Nanobody design against an FeS cluster biogenesis domain

The surface covered by this nanobody is a set of strands and a neighbouring helix, where aromatic and aliphatic side chains lie among charged ones. It belongs to an FeS cluster biogenesis domain-containing protein from the Bacteroidota/Chlorobiota group.

Target sequence: MNKFLPLEITSLALQEIKNIKQNKGIPAEYALRIGIRGGGCSASYLIGFDKPKPSDETYEIEDLQILIDKKHLMYLIDLQVDFEETSEGRGFTFTKKTK

Starting nanobody: QVQLVESGGGLVQAGGSLRLSCAASGLDVSDYSMAWFRRAPGKEREFVAAISGLLGVRYYADSVKGRFTISRDHAKNTVSLQMNSLRPEDTAVYYCAAADPAYWGDVFDADEYKYWGQGTRVTVSA

Predicted starting complex, target first:
């Protein structure tokens, strides 16, 4: 595990991402991108599969490559990516840890 | 051939609820990013809510957070918008939209969406 990843991906989320990548046939050159849109308290977190770009920092966790644009890094510190099944449905969630 | 058909619009009093439905054909709602946009009289179309394709993340405009819920039903191949605590400013024509399958995209951007329904009218009276 790379200690430098600035955010957490739970074991459940990581497994589900891997399952989706395999089951939907996502090409090997694509990695998991985590990013941010907007600013301040109205920011939205984006997640998807994308090819590496020169502006990315690249991380690896359990053979999954993760891409974060350098300009987004500070805004993703202490973010948790999880996967939940609720009465509203299945999906990935984002939680920012606060102290 | 992709088609999106909205339903469930109507007249409702402020504070009330409506549920919009979007029936899709020619695509699988679980694979496409699906969204609701709305256009109020005299205004430009604005983002309301989306559910991203492969990873199923839900997004909402700030003006509807906590009041509206987007969902999809794979078995019926539909996307729904549950609208609670409606206000007169929610009055608009509501459009269902779908993006081409893509691994990455900005779900808030209307230009990401290739397919659009004809819209369903929602009127919220004071």
């Amino acid at each position: 595990m790379n200690k430098f990843l600035p955010l957490e991906i739970t074991s459940l989320a990581l497994q589900e991402i891997k399952n989706i990548k395999q089951n939907k046939g996502i090409p090997a050159e694509y990695a998991l991108r985590i990013g941010i849109r907007g600013g301040g308290c109205s920011a939205s977190y984006l997640i998807g599969f994308d090819k590496p770009k020169p502006s990315d920092e690249t991380y690896e966790i359990e053979d999954l490559q993760i891409l974060i644009d350098k300009k987004h890094l500070m805004y993703l510190i202490d973010l948790q990516v999880d996967f939940e099944e609720t009465s509203e449905g299945r999906g990935f969630t984002f939680t920012k840890k606060t102290k | 051939q992709v088609q999106l058909v909205e339903s469930g619009g109507g007249l409702v009093q402020a504070g009330g609820s409506l549920r919009l439905s979007c029936a899709a054909s020619g695509l699988d709602v679980s694979d496409y990013s699906m969204a609701w946009f709305r256009r109020a009289p005299g205004k430009e179309r604005e983002f309301v809510a989306a559910i991203s394709g492969l990873l199923g993340v839900r997004y909402y405009a700030d003006s509807v957070k906590g009041r509206f819920t987007i969902s999809r039903d794979h078995a019926k191949n539909t996307v729904s918008l549950q609208m609670n605590s409606l206000r007169p400013e929610d009055t608009a024509v509501y459009y269902c939209a779908a993006a081409d399958p893509a691994y990455w995209g900005d779900v808030f951007d209307a230009d990401e969406y290739k397919y659009w329904g004809q819209g369903t009218r929602v009127t919220v009276s004071a």

Binding has not been measured, and every structure and outcome here is a computed prediction. Each design adds mutations to the baseline, the best design so far, and is compared with it. Mutated residues always belong to the binder, and numbering is sequential along each chain.

At the start, the binder's CDR1 loop reaches target K24, CDR2 covers the region around target I47 and F92, and CDR3 lies along target L46 to D50.

1. L54F+Y103P replaces a CDR2 leucine resting on target K24 and a CDR3 tyrosine touching target I26, P27, Y30 and F49. The design scores below the baseline. F54 meets I26 instead of K24, while P103 keeps the backbone hydrogen bond to F49 but loses I26 and P27. Reduced coverage may explain the decline, though neither mutation is isolated.

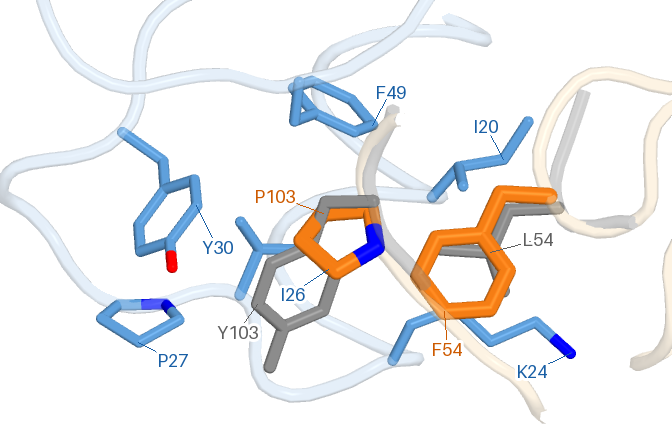
L54F+Y103P near target K24, I26, Y30 and F49, with old side chains gray, new ones orange and target residues blue. Each close-up shows one of several predicted models, with close polar atoms joined by dashes; the text goes by what most predictions agree on, which may be fewer bonds.

2. L54F+L55F changes neighbouring CDR2 leucines, the first on target K24 and the second on target I20, I47, F49 and F92. The modelled interface improves, and this becomes the baseline. F54 spans I20, K24, I26 and F49, while F55 adds L32, G48 and a backbone hydrogen bond to F92. Together, the rings probably fill this hydrophobic patch more completely.

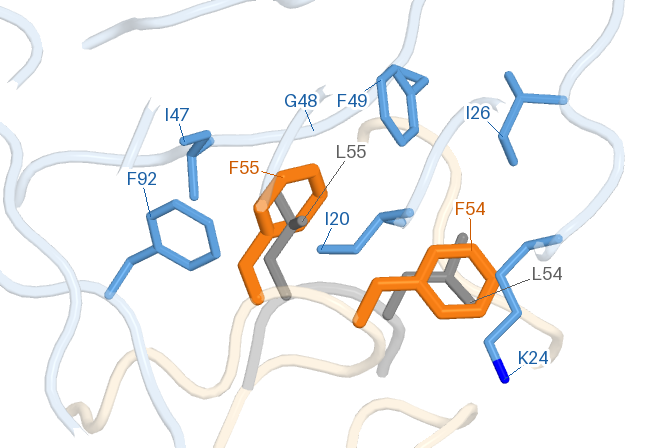
L54F+L55F beside target I20, K24, I47, F49 and F92.

3. Y103L+F108Y alters the tyrosine on target I26, P27, Y30 and F49 and a CDR3 phenylalanine on target R37 and S44. The pair is predicted to be neutral and is not kept. L103 retains only Y30 and F49, and Y108 adds a hydrogen bond to S44. The effects may be small or may cancel.

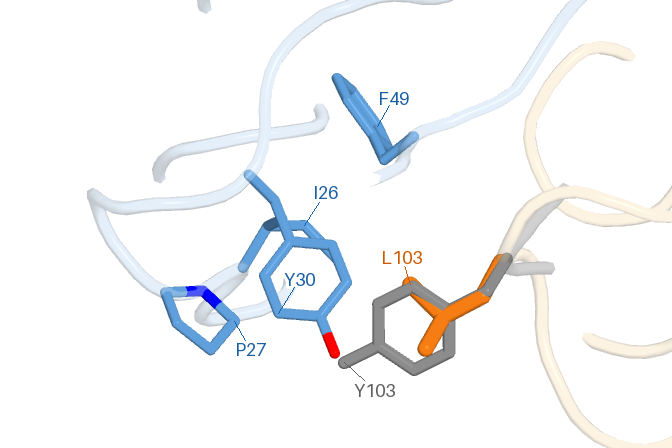
Y103L with target I26, P27, Y30 and F49.

4. F54L+W104F shrinks the ring on target I20, K24, I26 and F49, and the CDR3 tryptophan on target R33, L46, I47, G48 and D50. It scores about level with the baseline, which stays. L54 holds only I20 and K24, whereas F104 keeps the tryptophan's contacts, including a backbone hydrogen bond to F49, and adds G35. A single ring seems sufficient at 104.

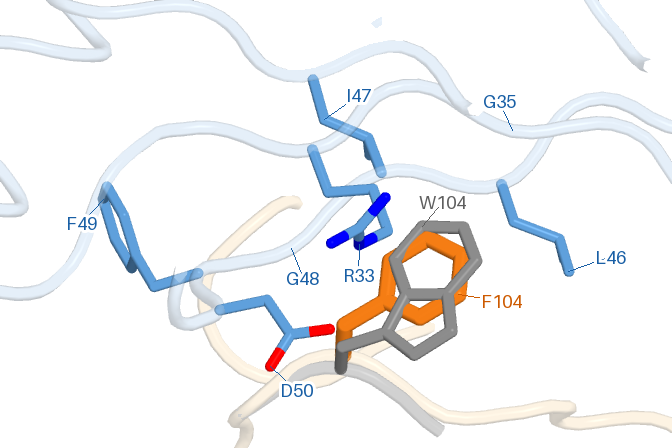
W104F with target R33, G35 and L46 to D50.

5. F54I+F55L makes both CDR2 rings aliphatic, in the patch formed by target I20, I47, F49 and F92. This is expected to reduce affinity. I54 loses F49, and L55 loses L32 and the backbone bond to F92, suggesting that the smaller pair fits less closely.

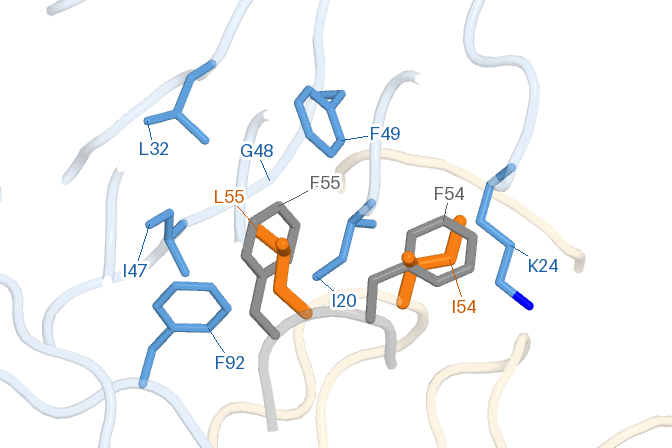
F54I+F55L near target I20, L32, F49 and F92.

6. F55I+Y103L exchanges the ring lying among target I20, L32 and F92, and the tyrosine beside target P27 and Y30. The modelled interface deteriorates sharply. I55 loses I20, L32 and the bond to F92, and binder W104 loses its backbone bond to F49, although L103 makes one. Since Y103L is tolerated in design 3, the beta-branched isoleucine is the likelier cause.

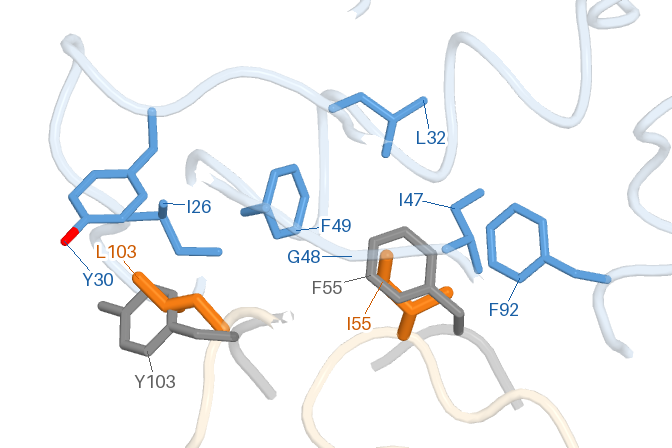
F55I+Y103L with target Y30, L32, F49 and F92.

7. D31I+F54V+V57S changes the aspartate salt-bridged to target K24, the ring reaching target I26 and F49, and a CDR2 valine on target F92 and F94. The result falls far below the baseline. I31 has no lasting contact, V54 keeps just I20 and K24, and S57 only grazes the target. Lost charge pairing and lost packing could both contribute.

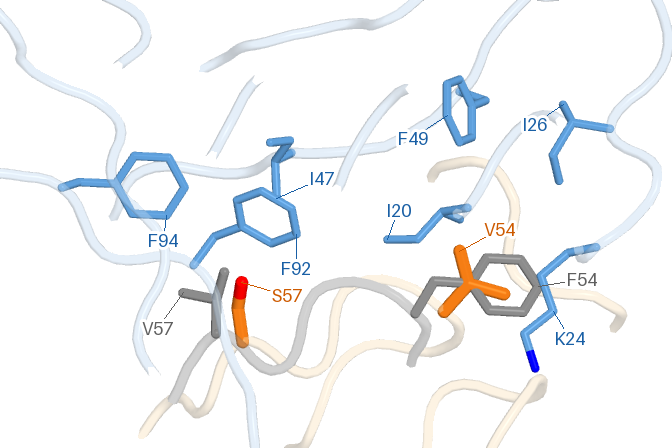
F54V+V57S beside target I20, K24, F92 and F94.

8. R58N+W104L replaces a CDR2 arginine that brushes target E88 and G89, and the tryptophan along target L46 to D50. It is predicted to be strongly deleterious. Neither new residue holds a contact, and binder Y103 leaves I26 and F49. With R58 so lightly engaged, the likelier explanation is that CDR3 needs a flat ring at 104 to sit on the strand.

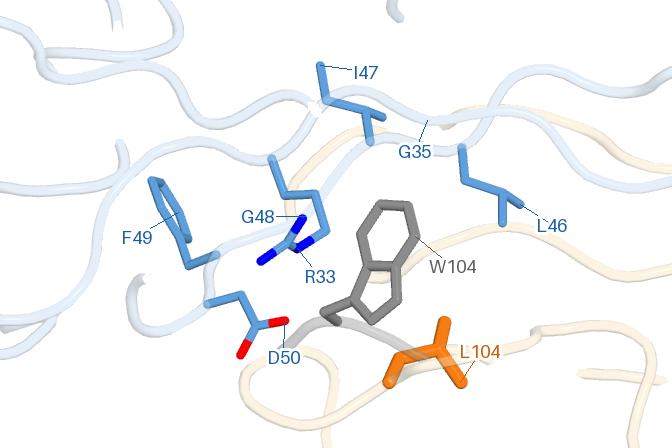
W104L near target R33 and L46 to D50.

9. A102Y+W104F enlarges a CDR3 alanine that has no stable contact and trims the tryptophan on target R33 and L46 to D50. Predicted affinity is essentially unchanged, so the baseline stands. Y102 reaches I26, while binder F55 loses I20. F104 again preserves the tryptophan's contacts, which supports the idea that either aromatic serves.

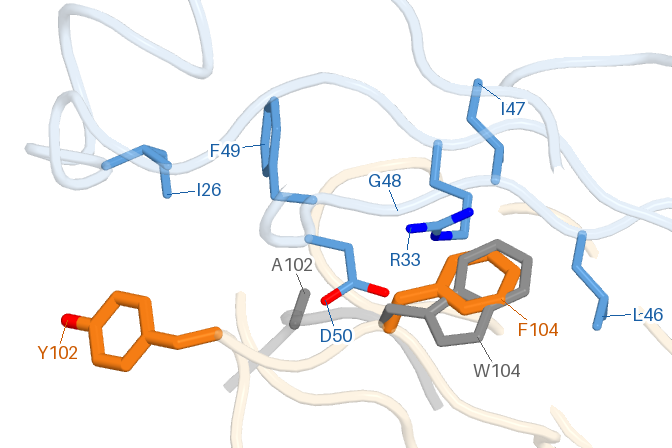
A102Y+W104F with target I26, R33, G48 and F49.

10. D31I+F55S+G56D alters the partner of target K24, the ring among target L32, I47, F49 and F92, and a CDR2 glycine skimming target R90 to F92. It scores far below the baseline. The binder cannot be placed reliably, so no contacts explain the result. Plausibly, serine and aspartate are too polar for this patch.

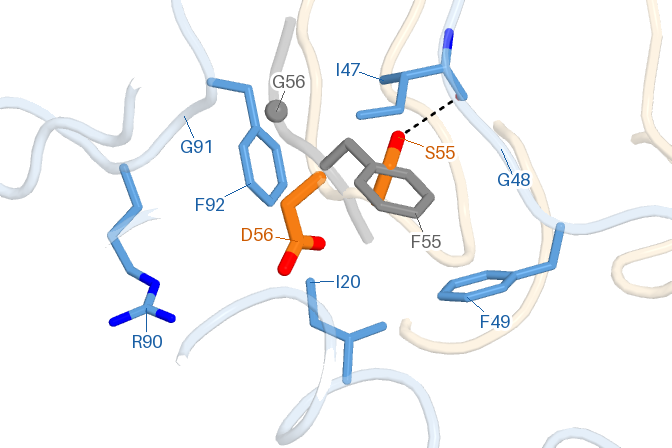
F55S+G56D with target I47, F49, R90 and F92.

11. D31Y+F55T also changes the salt bridge to target K24 and the ring packed between target L32, I47, F49 and F92. A large loss of affinity is expected. Y31 scarcely reaches K24, and T55 keeps only F49. Binder R58 and Y59 gain hydrogen bonds to the target backbone, but these apparently cannot make up for the lost packing and charge pair.

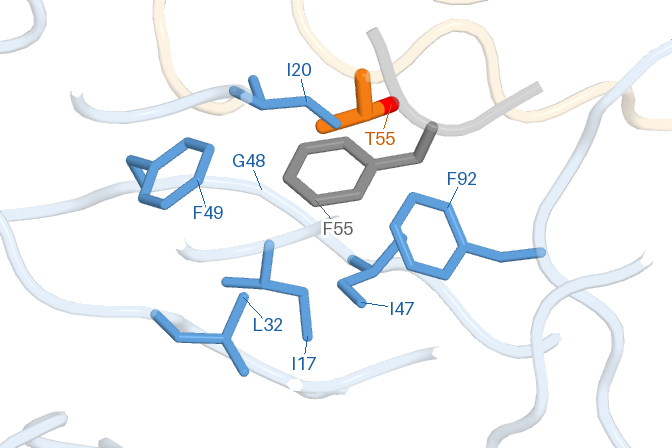
F55T among target I20, L32, I47, F49 and F92.

12. R58S+Y59F changes the arginine near target E88 and G89, and a CDR2 tyrosine that lies on target S44 and L46 and hydrogen-bonds to the Y45 backbone. The modelled interface deteriorates greatly. S58 makes no persistent contact, and F59 keeps the packing without the hydrogen bond. The missing hydroxyl is a likely cause, though the arginine may matter too.

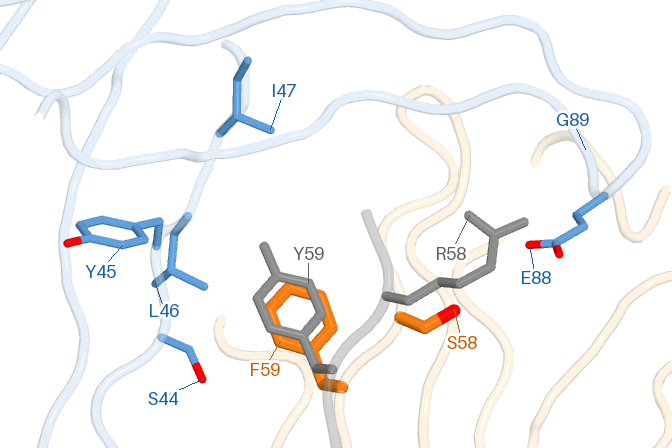
R58S+Y59F near target S44, Y45, L46 and E88.

13. D31E+Y59V lengthens the acid paired with target K24 and shortens the tyrosine against target S44 to L46. The pair is predicted to be highly deleterious. E31 preserves the salt bridge, but V59 merely brushes S44 and Y45. This points to position 59, where valine has neither the reach nor the hydroxyl of tyrosine.

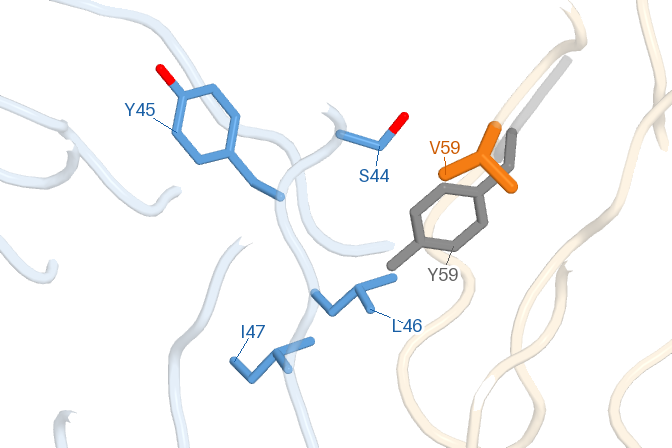
Y59V beside target S44, Y45, L46 and I47.

14. D31Q+F55Q puts amides in place of the acid at target K24 and the ring on target I47, F49 and F92. The design scores far below the baseline. No dependable binding pose emerges, so the reason is uncertain, but burying a polar amide among hydrophobic residues is generally costly.

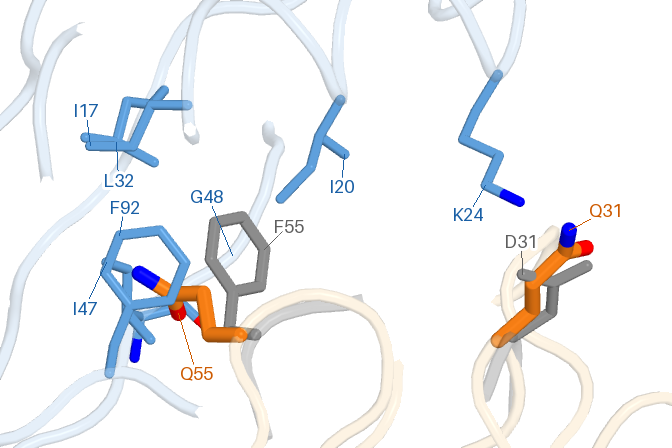
D31Q+F55Q laid onto the earlier design's pose, with target K24, L32, I47 and F92.

15. Y103P+W104F+F108L changes three CDR3 aromatics, which touch target I26, P27, Y30 and F49, the L46 to D50 strand, and R37 and S44, respectively. The combination is predicted to be beneficial and becomes the baseline. P103 makes only glancing contacts, F104 holds the strand, and L108 rests on R37 with a backbone hydrogen bond. The contacts do not clearly explain the gain. Proline may stiffen the loop, but design 1 suggests that any benefit depends on context.

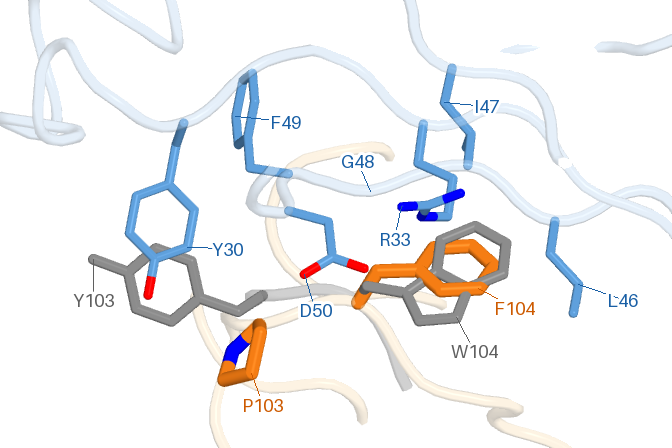
Y103P+W104F with target Y30, R33, F49 and D50.

16. A102V+G105V enlarges two small CDR3 residues, an alanine just reaching target Y30 and F49 and a glycine grazing target L46. This is expected to enhance affinity, and both mutations are carried forward. V102 now sits against Y30 and F49, probably burying more nonpolar surface. V105 has no regular contact, so any contribution is likely indirect.

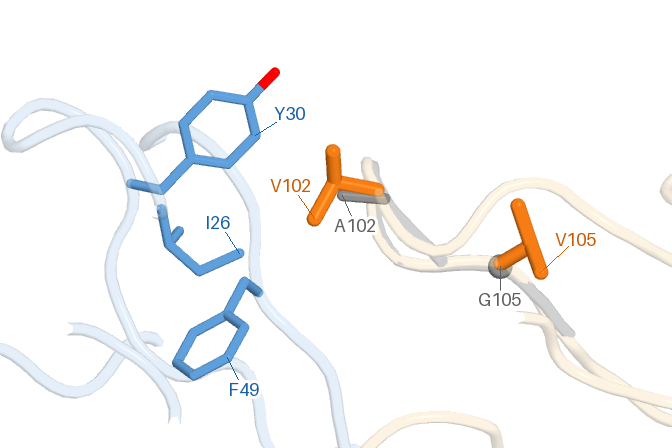
A102V+G105V with target I26, Y30 and F49.

17. F54D+L108D introduces acids where the binder meets target I20, K24, I26 and F49, and where it meets target R37. The modelled interface deteriorates severely. D108 forms a salt bridge with R37, but D54 retains only I20, and binder F55 loses its backbone bond to F92. A charge in the hydrophobic patch probably costs more than the new pairing returns.

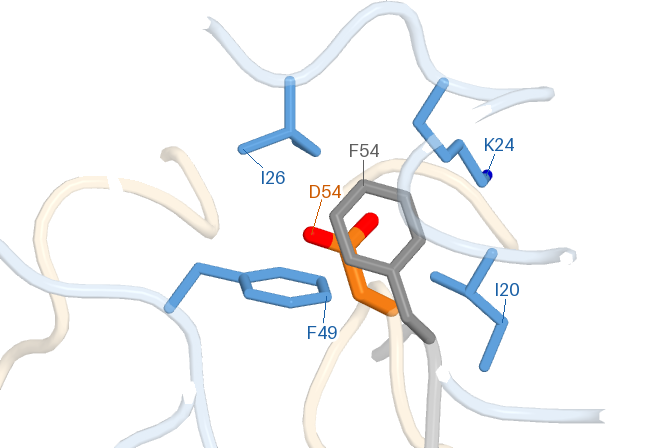
F54D beside target I20, K24, I26 and F49.

18. P103R+D109Q replaces two lightly engaged CDR3 residues, the proline near target Y30, F49 and D50 and an aspartate near target R37. It scores far below the baseline. Both new residues remain marginal, and binder V102 loses F49. These small changes hardly explain so large a drop, which may reflect altered loop shape or charge.

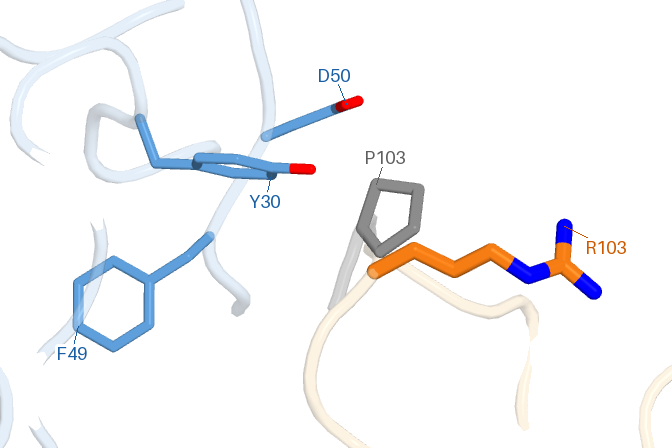
P103R near target Y30, F49 and D50.

The best overall is design 16, which carries L54F+L55F+A102V+Y103P+W104F+G105V+F108L. It scores far above the starting nanobody, and its interface is predicted with confidence.

Final sequence: QVQLVESGGGLVQAGGSLRLSCAASGLDVSDYSMAWFRRAPGKEREFVAAISGFFGVRYYADSVKGRFTISRDHAKNTVSLQMNSLRPEDTAVYYCAAADPVPFVDVLDADEYKYWGQGTRVTVSA

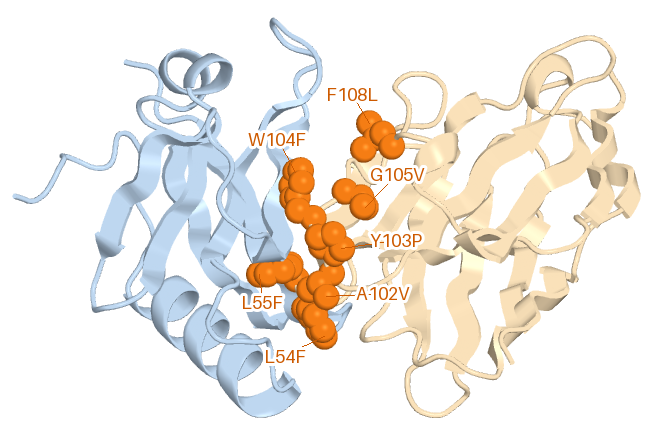
The final complex, with the target pale blue, the binder pale orange and side chains that differ from the start as orange spheres.

The predictions favor a binder with aromatic anchors in both CDR2 and CDR3. Position 55 does best as phenylalanine, set among target L32, I47, F49 and F92, with a large hydrophobic neighbour at 54, either phenylalanine or leucine. Position 104 takes phenylalanine or tryptophan along the target strand, with a backbone bond to F49. Tyrosine is preferred at 59, where its hydroxyl can reach the backbone of target Y45.

Around these anchors, the favored design has valine at 57 against target F92 and F94, valine at 102 against target Y30 and F49, and acids at 31 and 106 paired with target K24 and R37, although 106 is never varied. Positions 103 and 108 accept several side chains, depending on context. Because the mutations come in groups, these individual preferences remain inferences. The predictions argue against polar or beta-branched residues at 55, an acid or beta-branched residue at 54, removing the ring at 104, replacing the tyrosine at 59, and combining arginine at 103 with loss of the acid at 109.